A binder for this site on the DUF1476 domain-containing protein has to cover exposed aromatic and aliphatic side chains on a mostly helical surface while satisfying the charged and polar groups among them. The binder here is a nanobody, numbered sequentially like the target and not by an antibody scheme. All structures and statements about binding come from prediction, not measurement.

Target sequence: MTTFDDRERAHEAKFAHDAELNFKAEARRNRLLGEWAAGLLGKTGDDARAYALTVVTSDFDEPGDEDVFRKLAADLEGKADEETIRAKMVELRATAREQIISEI

Starting nanobody: EVQLVESGGGLVQPGRSLTLSCAASGFTGDINVTGWYRQAPGKQRELVAAIEGDVIHYADSVKGRFTISRDNAKNSIYLQMNSLRPEDTALYYCAALLYGSARAYWGQGTQVTVSS

At the start, binder Val33, Tyr37, Ala95, Leu97, Ala104 and Trp106 surround target Phe60. Salt bridges join binder Arg45 to target Asp61 and binder Glu52 to target Arg31. Each mutant is built on, and compared with, the best variant so far, called the working design.

## Ser101 to lysine

Lysine in place of Ser101, in CDR3, raises predicted affinity and is kept. Neither side chain has a lasting target contact. Binder Tyr99 gains target Phe23, and binder Val55 replaces Val33 against target Leu53, so the benefit may be indirect.

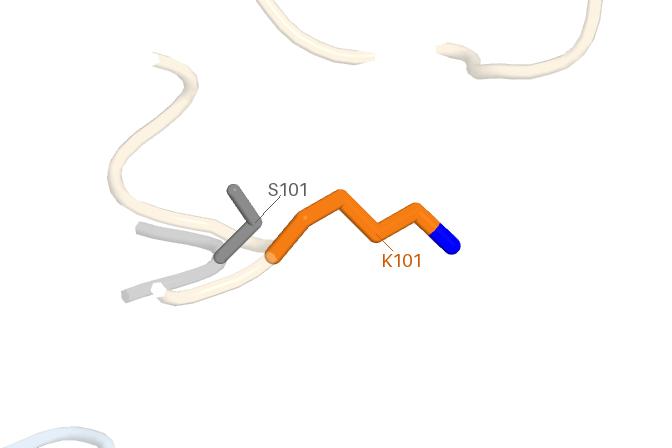
Lysine (orange) in place of Ser101 (gray), with no target residue (blue in other close-ups) near enough to draw. Only one of the repeated predictions is pictured each time, with dashes for its possible hydrogen bonds; a bond that most other predictions lack is treated as absent in the text.

## Ala102 to leucine

With leucine in place of Ala102, in CDR3, predicted affinity is lower. Alanine lies against target Glu20 and Phe23, whereas leucine reaches only Ala19, and the contact changes that came with binder Lys101 reverse. The extra bulk may displace the loop.

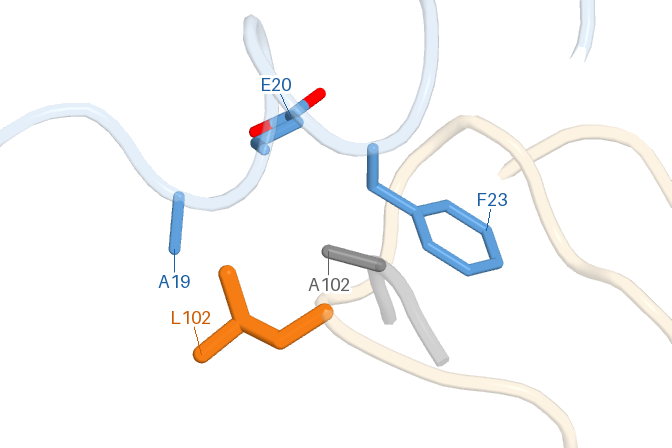
Leucine in place of Ala102, with target Ala19, Glu20 and Phe23.

## Leu97 to tyrosine

Tyrosine in place of Leu97, in CDR3, lowers predicted affinity. Leucine touches target Phe23 and Phe60, but the mutant cannot be placed reliably. A further ring may not fit beside those two.

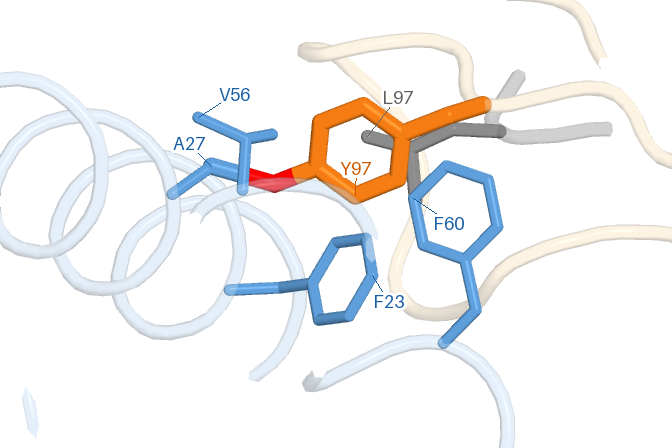
Tyrosine in place of Leu97, with target Phe23, Ala27, Val56 and Phe60.

## Leu97 to alanine

Alanine in place of Leu97 gives higher predicted affinity and joins the working design. Its methyl group still meets both target phenylalanines, and binder Ala102 gains target Ala19. Binder Tyr37 and Ala95 lose target Phe60, and binder Val55 loses target Leu53. Together with the tyrosine result, this suggests that relief of crowding outweighs the lost packing.

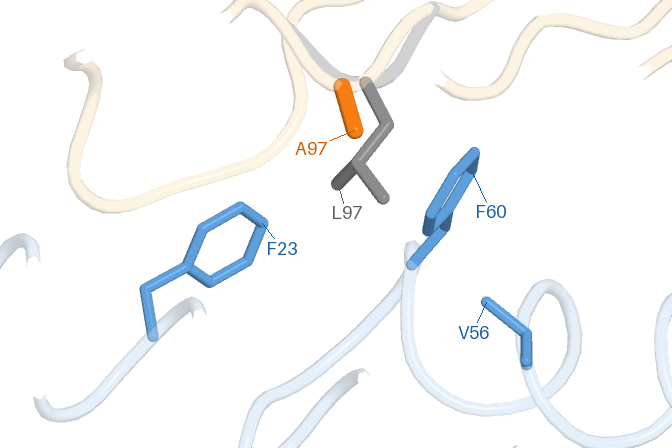
Alanine in place of Leu97, with target Phe23, Val56 and Phe60.

## Ala50 to leucine

Leucine in place of binder Ala50, in CDR2, brings predicted affinity down. It keeps target Leu53 and adds Thr57, but binder Ala97 loses target Phe23. Bulk here may ease the partners apart elsewhere.

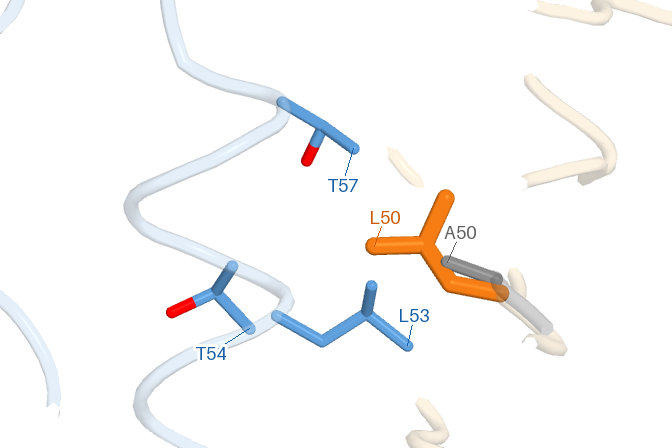
Leucine in place of binder Ala50, with target Leu53, Thr54 and Thr57.

## Val55 to tyrosine

With tyrosine in place of Val55, in CDR2, predicted affinity is far lower. Valine rests against target Arg49. The mutant has no dependable pose, so a poor fit for the ring is only a guess.

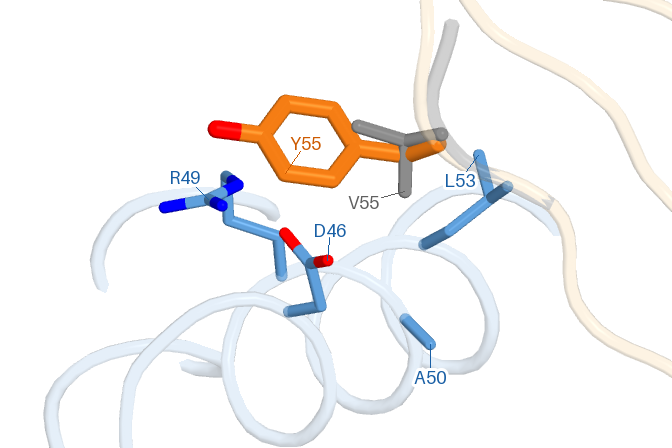
Tyrosine in place of Val55, overlaid on the earlier pose, with target Arg49, Ala50 and Leu53.

## Arg103 to tyrosine

Tyrosine in place of Arg103, in CDR3, lowers predicted affinity sharply and leaves the binding pose uncertain. Arginine only grazes target Phe23, which does not explain so large a loss.

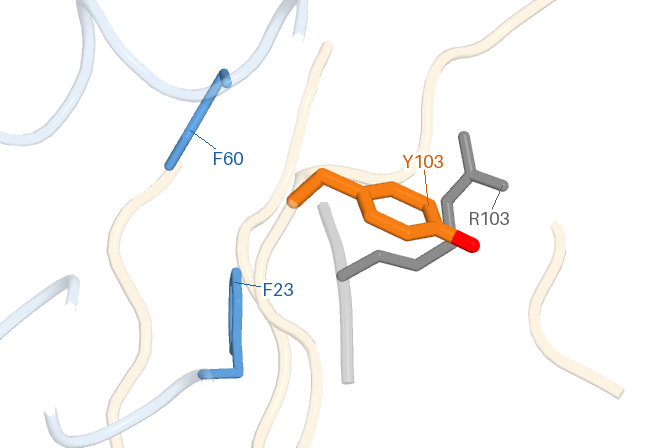
Tyrosine in place of Arg103, overlaid on the earlier pose, with target Phe23 and Phe60.

## Ala50 to glycine

Glycine in place of binder Ala50 yields lower predicted affinity. Contact with target Leu53 nearly vanishes, and new packing elsewhere, including binder Tyr99 against target Phe23 and Lys24, does not compensate. Since leucine also fares worse, a methyl group seems to match the space.

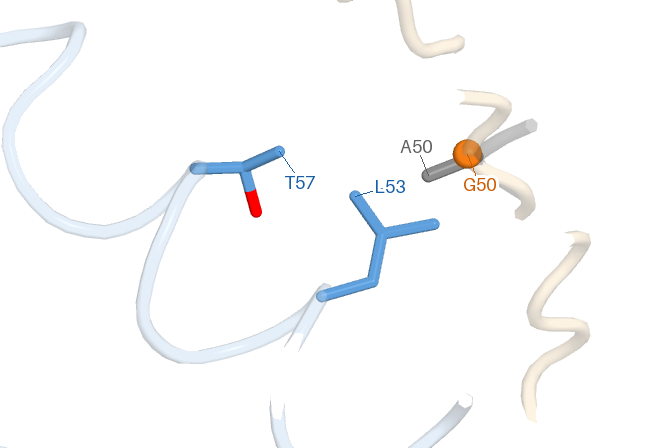
Glycine in place of binder Ala50, with target Leu53 and Thr57.

## Arg103 to isoleucine

For isoleucine in place of Arg103, predicted affinity is much lower, and no trustworthy pose emerges. Both an aromatic and an aliphatic replacement fare badly, so arginine may matter through its charge or the loop's shape more than its faint contact with target Phe23.

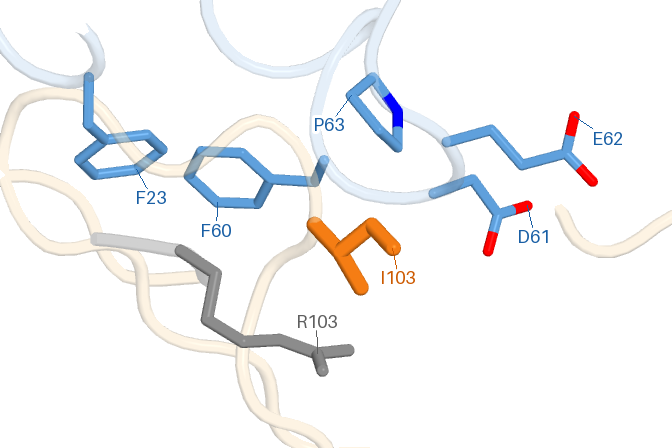
Isoleucine in place of Arg103, overlaid on the earlier pose, with target Phe23, Phe60, Asp61 and Glu62.

## Gly100 to tyrosine

Tyrosine in place of Gly100, in CDR3, leaves predicted affinity about the same, so glycine stays. Either residue merely brushes target Glu20, and added packing elsewhere, such as binder Tyr37 on target Phe60, brings no clear benefit.

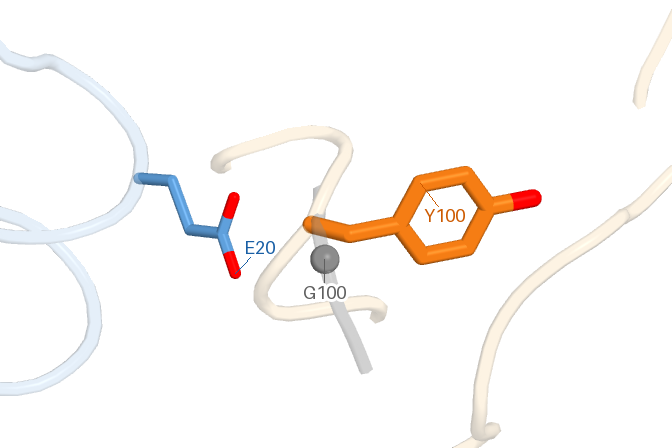
Tyrosine in place of Gly100, with target Glu20.

## Ala102 to lysine

Lysine in place of Ala102 lowers predicted affinity. Alanine now touches target Ala19 and Glu20. Lysine retains only Ala19 and, despite its opposite charge, forms no salt bridge with the glutamate.

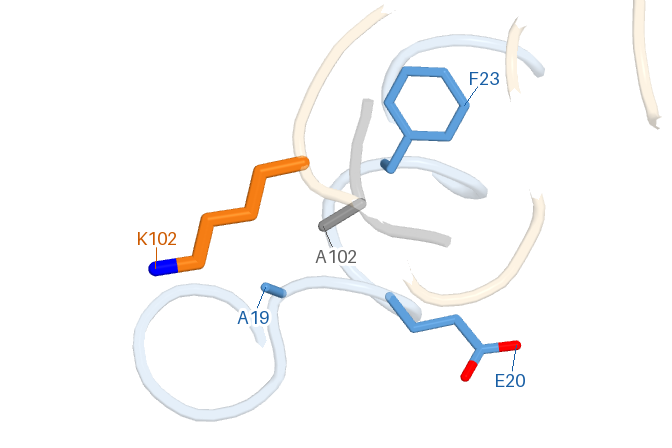
Lysine in place of Ala102, with target Ala19, Glu20 and Phe23.

## Ala102 to valine

With valine in place of Ala102, predicted affinity falls. It holds target Ala19 but loses Glu20, as leucine and lysine do. That shared pattern points to a size limit at this position.

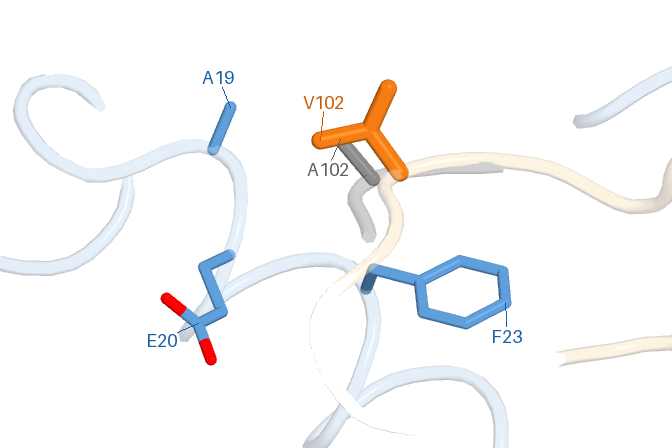
Valine in place of Ala102, with target Ala19, Glu20 and Phe23.

## Ile51 to leucine

Leucine in place of Ile51, in CDR2, makes predicted affinity higher, and the mutation is carried forward. Both isomers scarcely reach target Leu53, so the contacts offer no explanation. Moving the branch point might adjust packing within the nanobody.

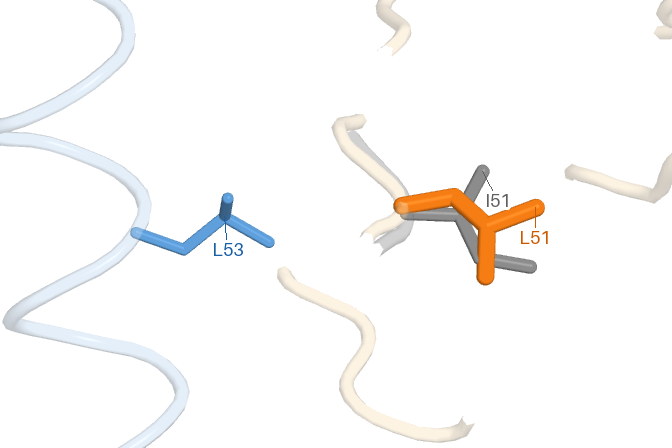
Leucine in place of Ile51, with target Leu53.

## Ala104 to proline

With proline in place of Ala104, in CDR3, predicted affinity is essentially unchanged. The ring keeps alanine's contact with target Phe60 and adds Phe23, to no evident advantage. Alanine remains.

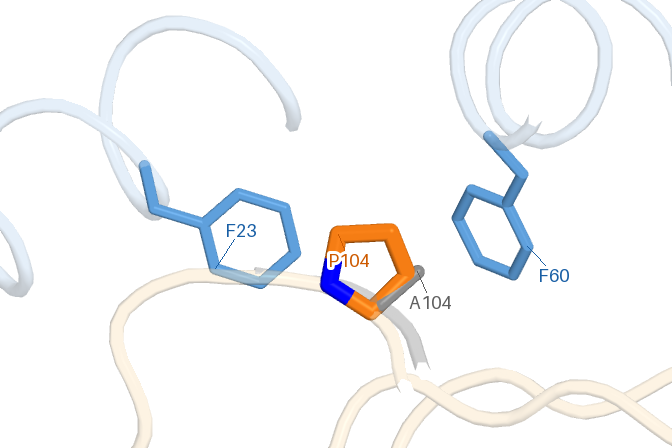
Proline in place of Ala104, with target Phe23 and Phe60.

## Ala50 to leucine, beside Leu51

Leucine in place of binder Ala50, now next to Leu51, gives far lower predicted affinity. It again touches target Leu53 and Thr57, but the nanobody shifts. Binder Tyr37 loses its hydrogen bond to the target Thr57 backbone, while binder Leu47 and Ala102 leave target Thr54 and Ala19, respectively. The larger side chain seems to act as a wedge.

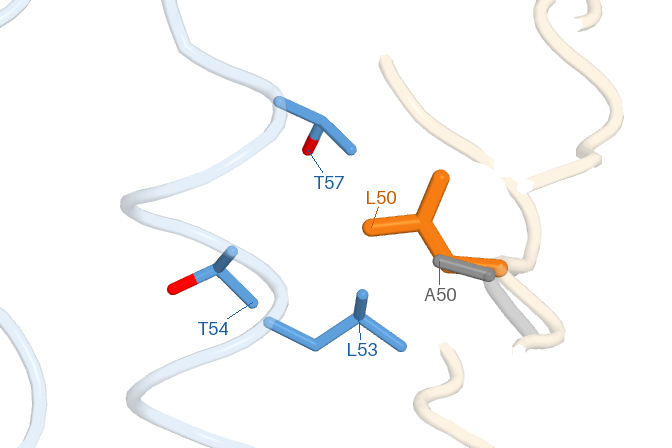
Leucine in place of binder Ala50, with target Leu53, Thr54 and Thr57.

## Val55 to tryptophan

Tryptophan in place of Val55 lowers predicted affinity. The indole extends contact from target Arg49 to Arg31 and Leu53, but binder Trp106 loses its hydrogen bond to the target Phe60 backbone. As with tyrosine, accommodating a ring may disturb the overall fit.

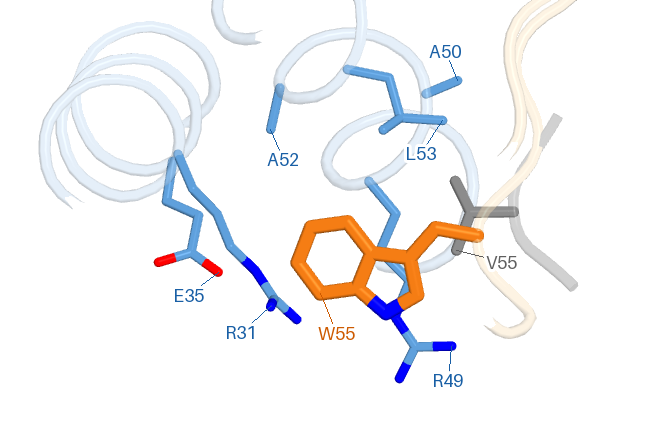
Tryptophan in place of Val55, with target Arg31, Arg49 and Leu53.

## Ala96 to leucine

With leucine in place of Ala96, in CDR3, predicted affinity drops steeply. Alanine just skims target Phe60, and leucine makes no consistent contact. So small a difference hardly explains the result, though leucine may distort the segment carrying binder Ala95 and Ala97.

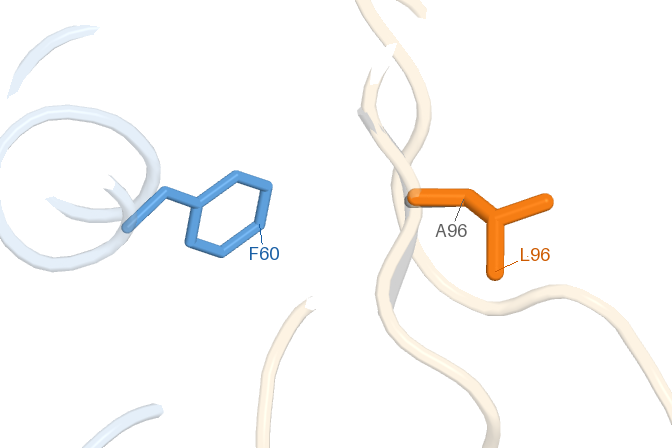
Leucine in place of Ala96, with target Phe60.

## Tyr99 to glutamine

Glutamine in place of Tyr99, in CDR3, raises predicted affinity and is retained. At this stage neither residue holds a stable target contact, leaving the gain unexplained. A smaller polar side chain may suit the loop better.

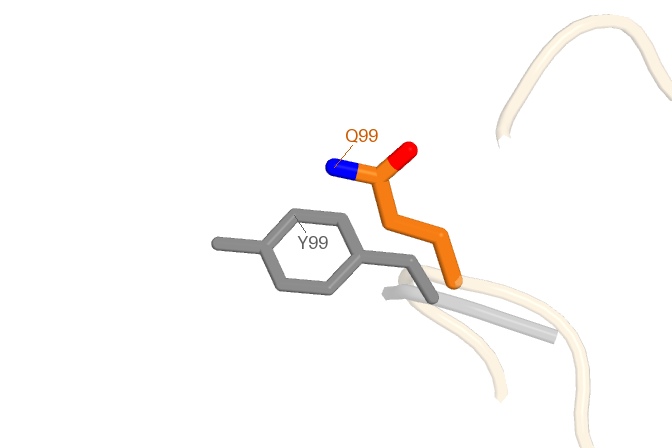
Glutamine in place of Tyr99, with no target residue near enough to draw.

## The final design

The best design combines Leu51, Ala97, Gln99 and Lys101, and its predicted affinity is far higher than that of the start.

Final sequence: EVQLVESGGGLVQPGRSLTLSCAASGFTGDINVTGWYRQAPGKQRELVAALEGDVIHYADSVKGRFTISRDNAKNSIYLQMNSLRPEDTALYYCAAALQGKARAYWGQGTQVTVSS

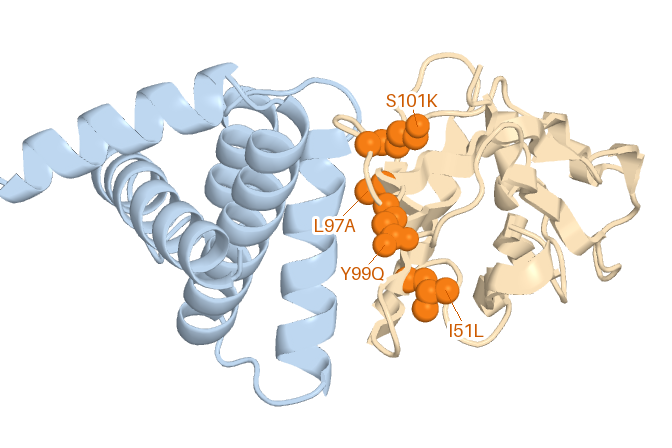
The final complex, with the target pale blue, the binder pale orange and the mutated side chains as orange spheres.

The predictions favor a close hydrophobic fit around target Phe60, built from binder Val33, Trp106 and the small alanines at 95, 97 and 104, with Ala97 also meeting target Phe23. Polar contacts complete the interface. Binder Arg45 and Glu52 pair with target Asp61 and Arg31, and binder Tyr37 and Trp106 hydrogen-bond to the target backbone at Thr57 and Phe60.

Elsewhere in the binder, they favor alanine at 50, 96 and 102, valine at 55 and arginine at 103. Leucine at 51, glutamine at 99 and lysine at 101 help with little or no direct contact. The changes to avoid are larger side chains at 50, 96, 97 or 102, glycine at 50, aromatic rings at 55 and hydrophobic replacements for Arg103. On this surface, a side chain that touches more of the target does not reliably raise predicted affinity.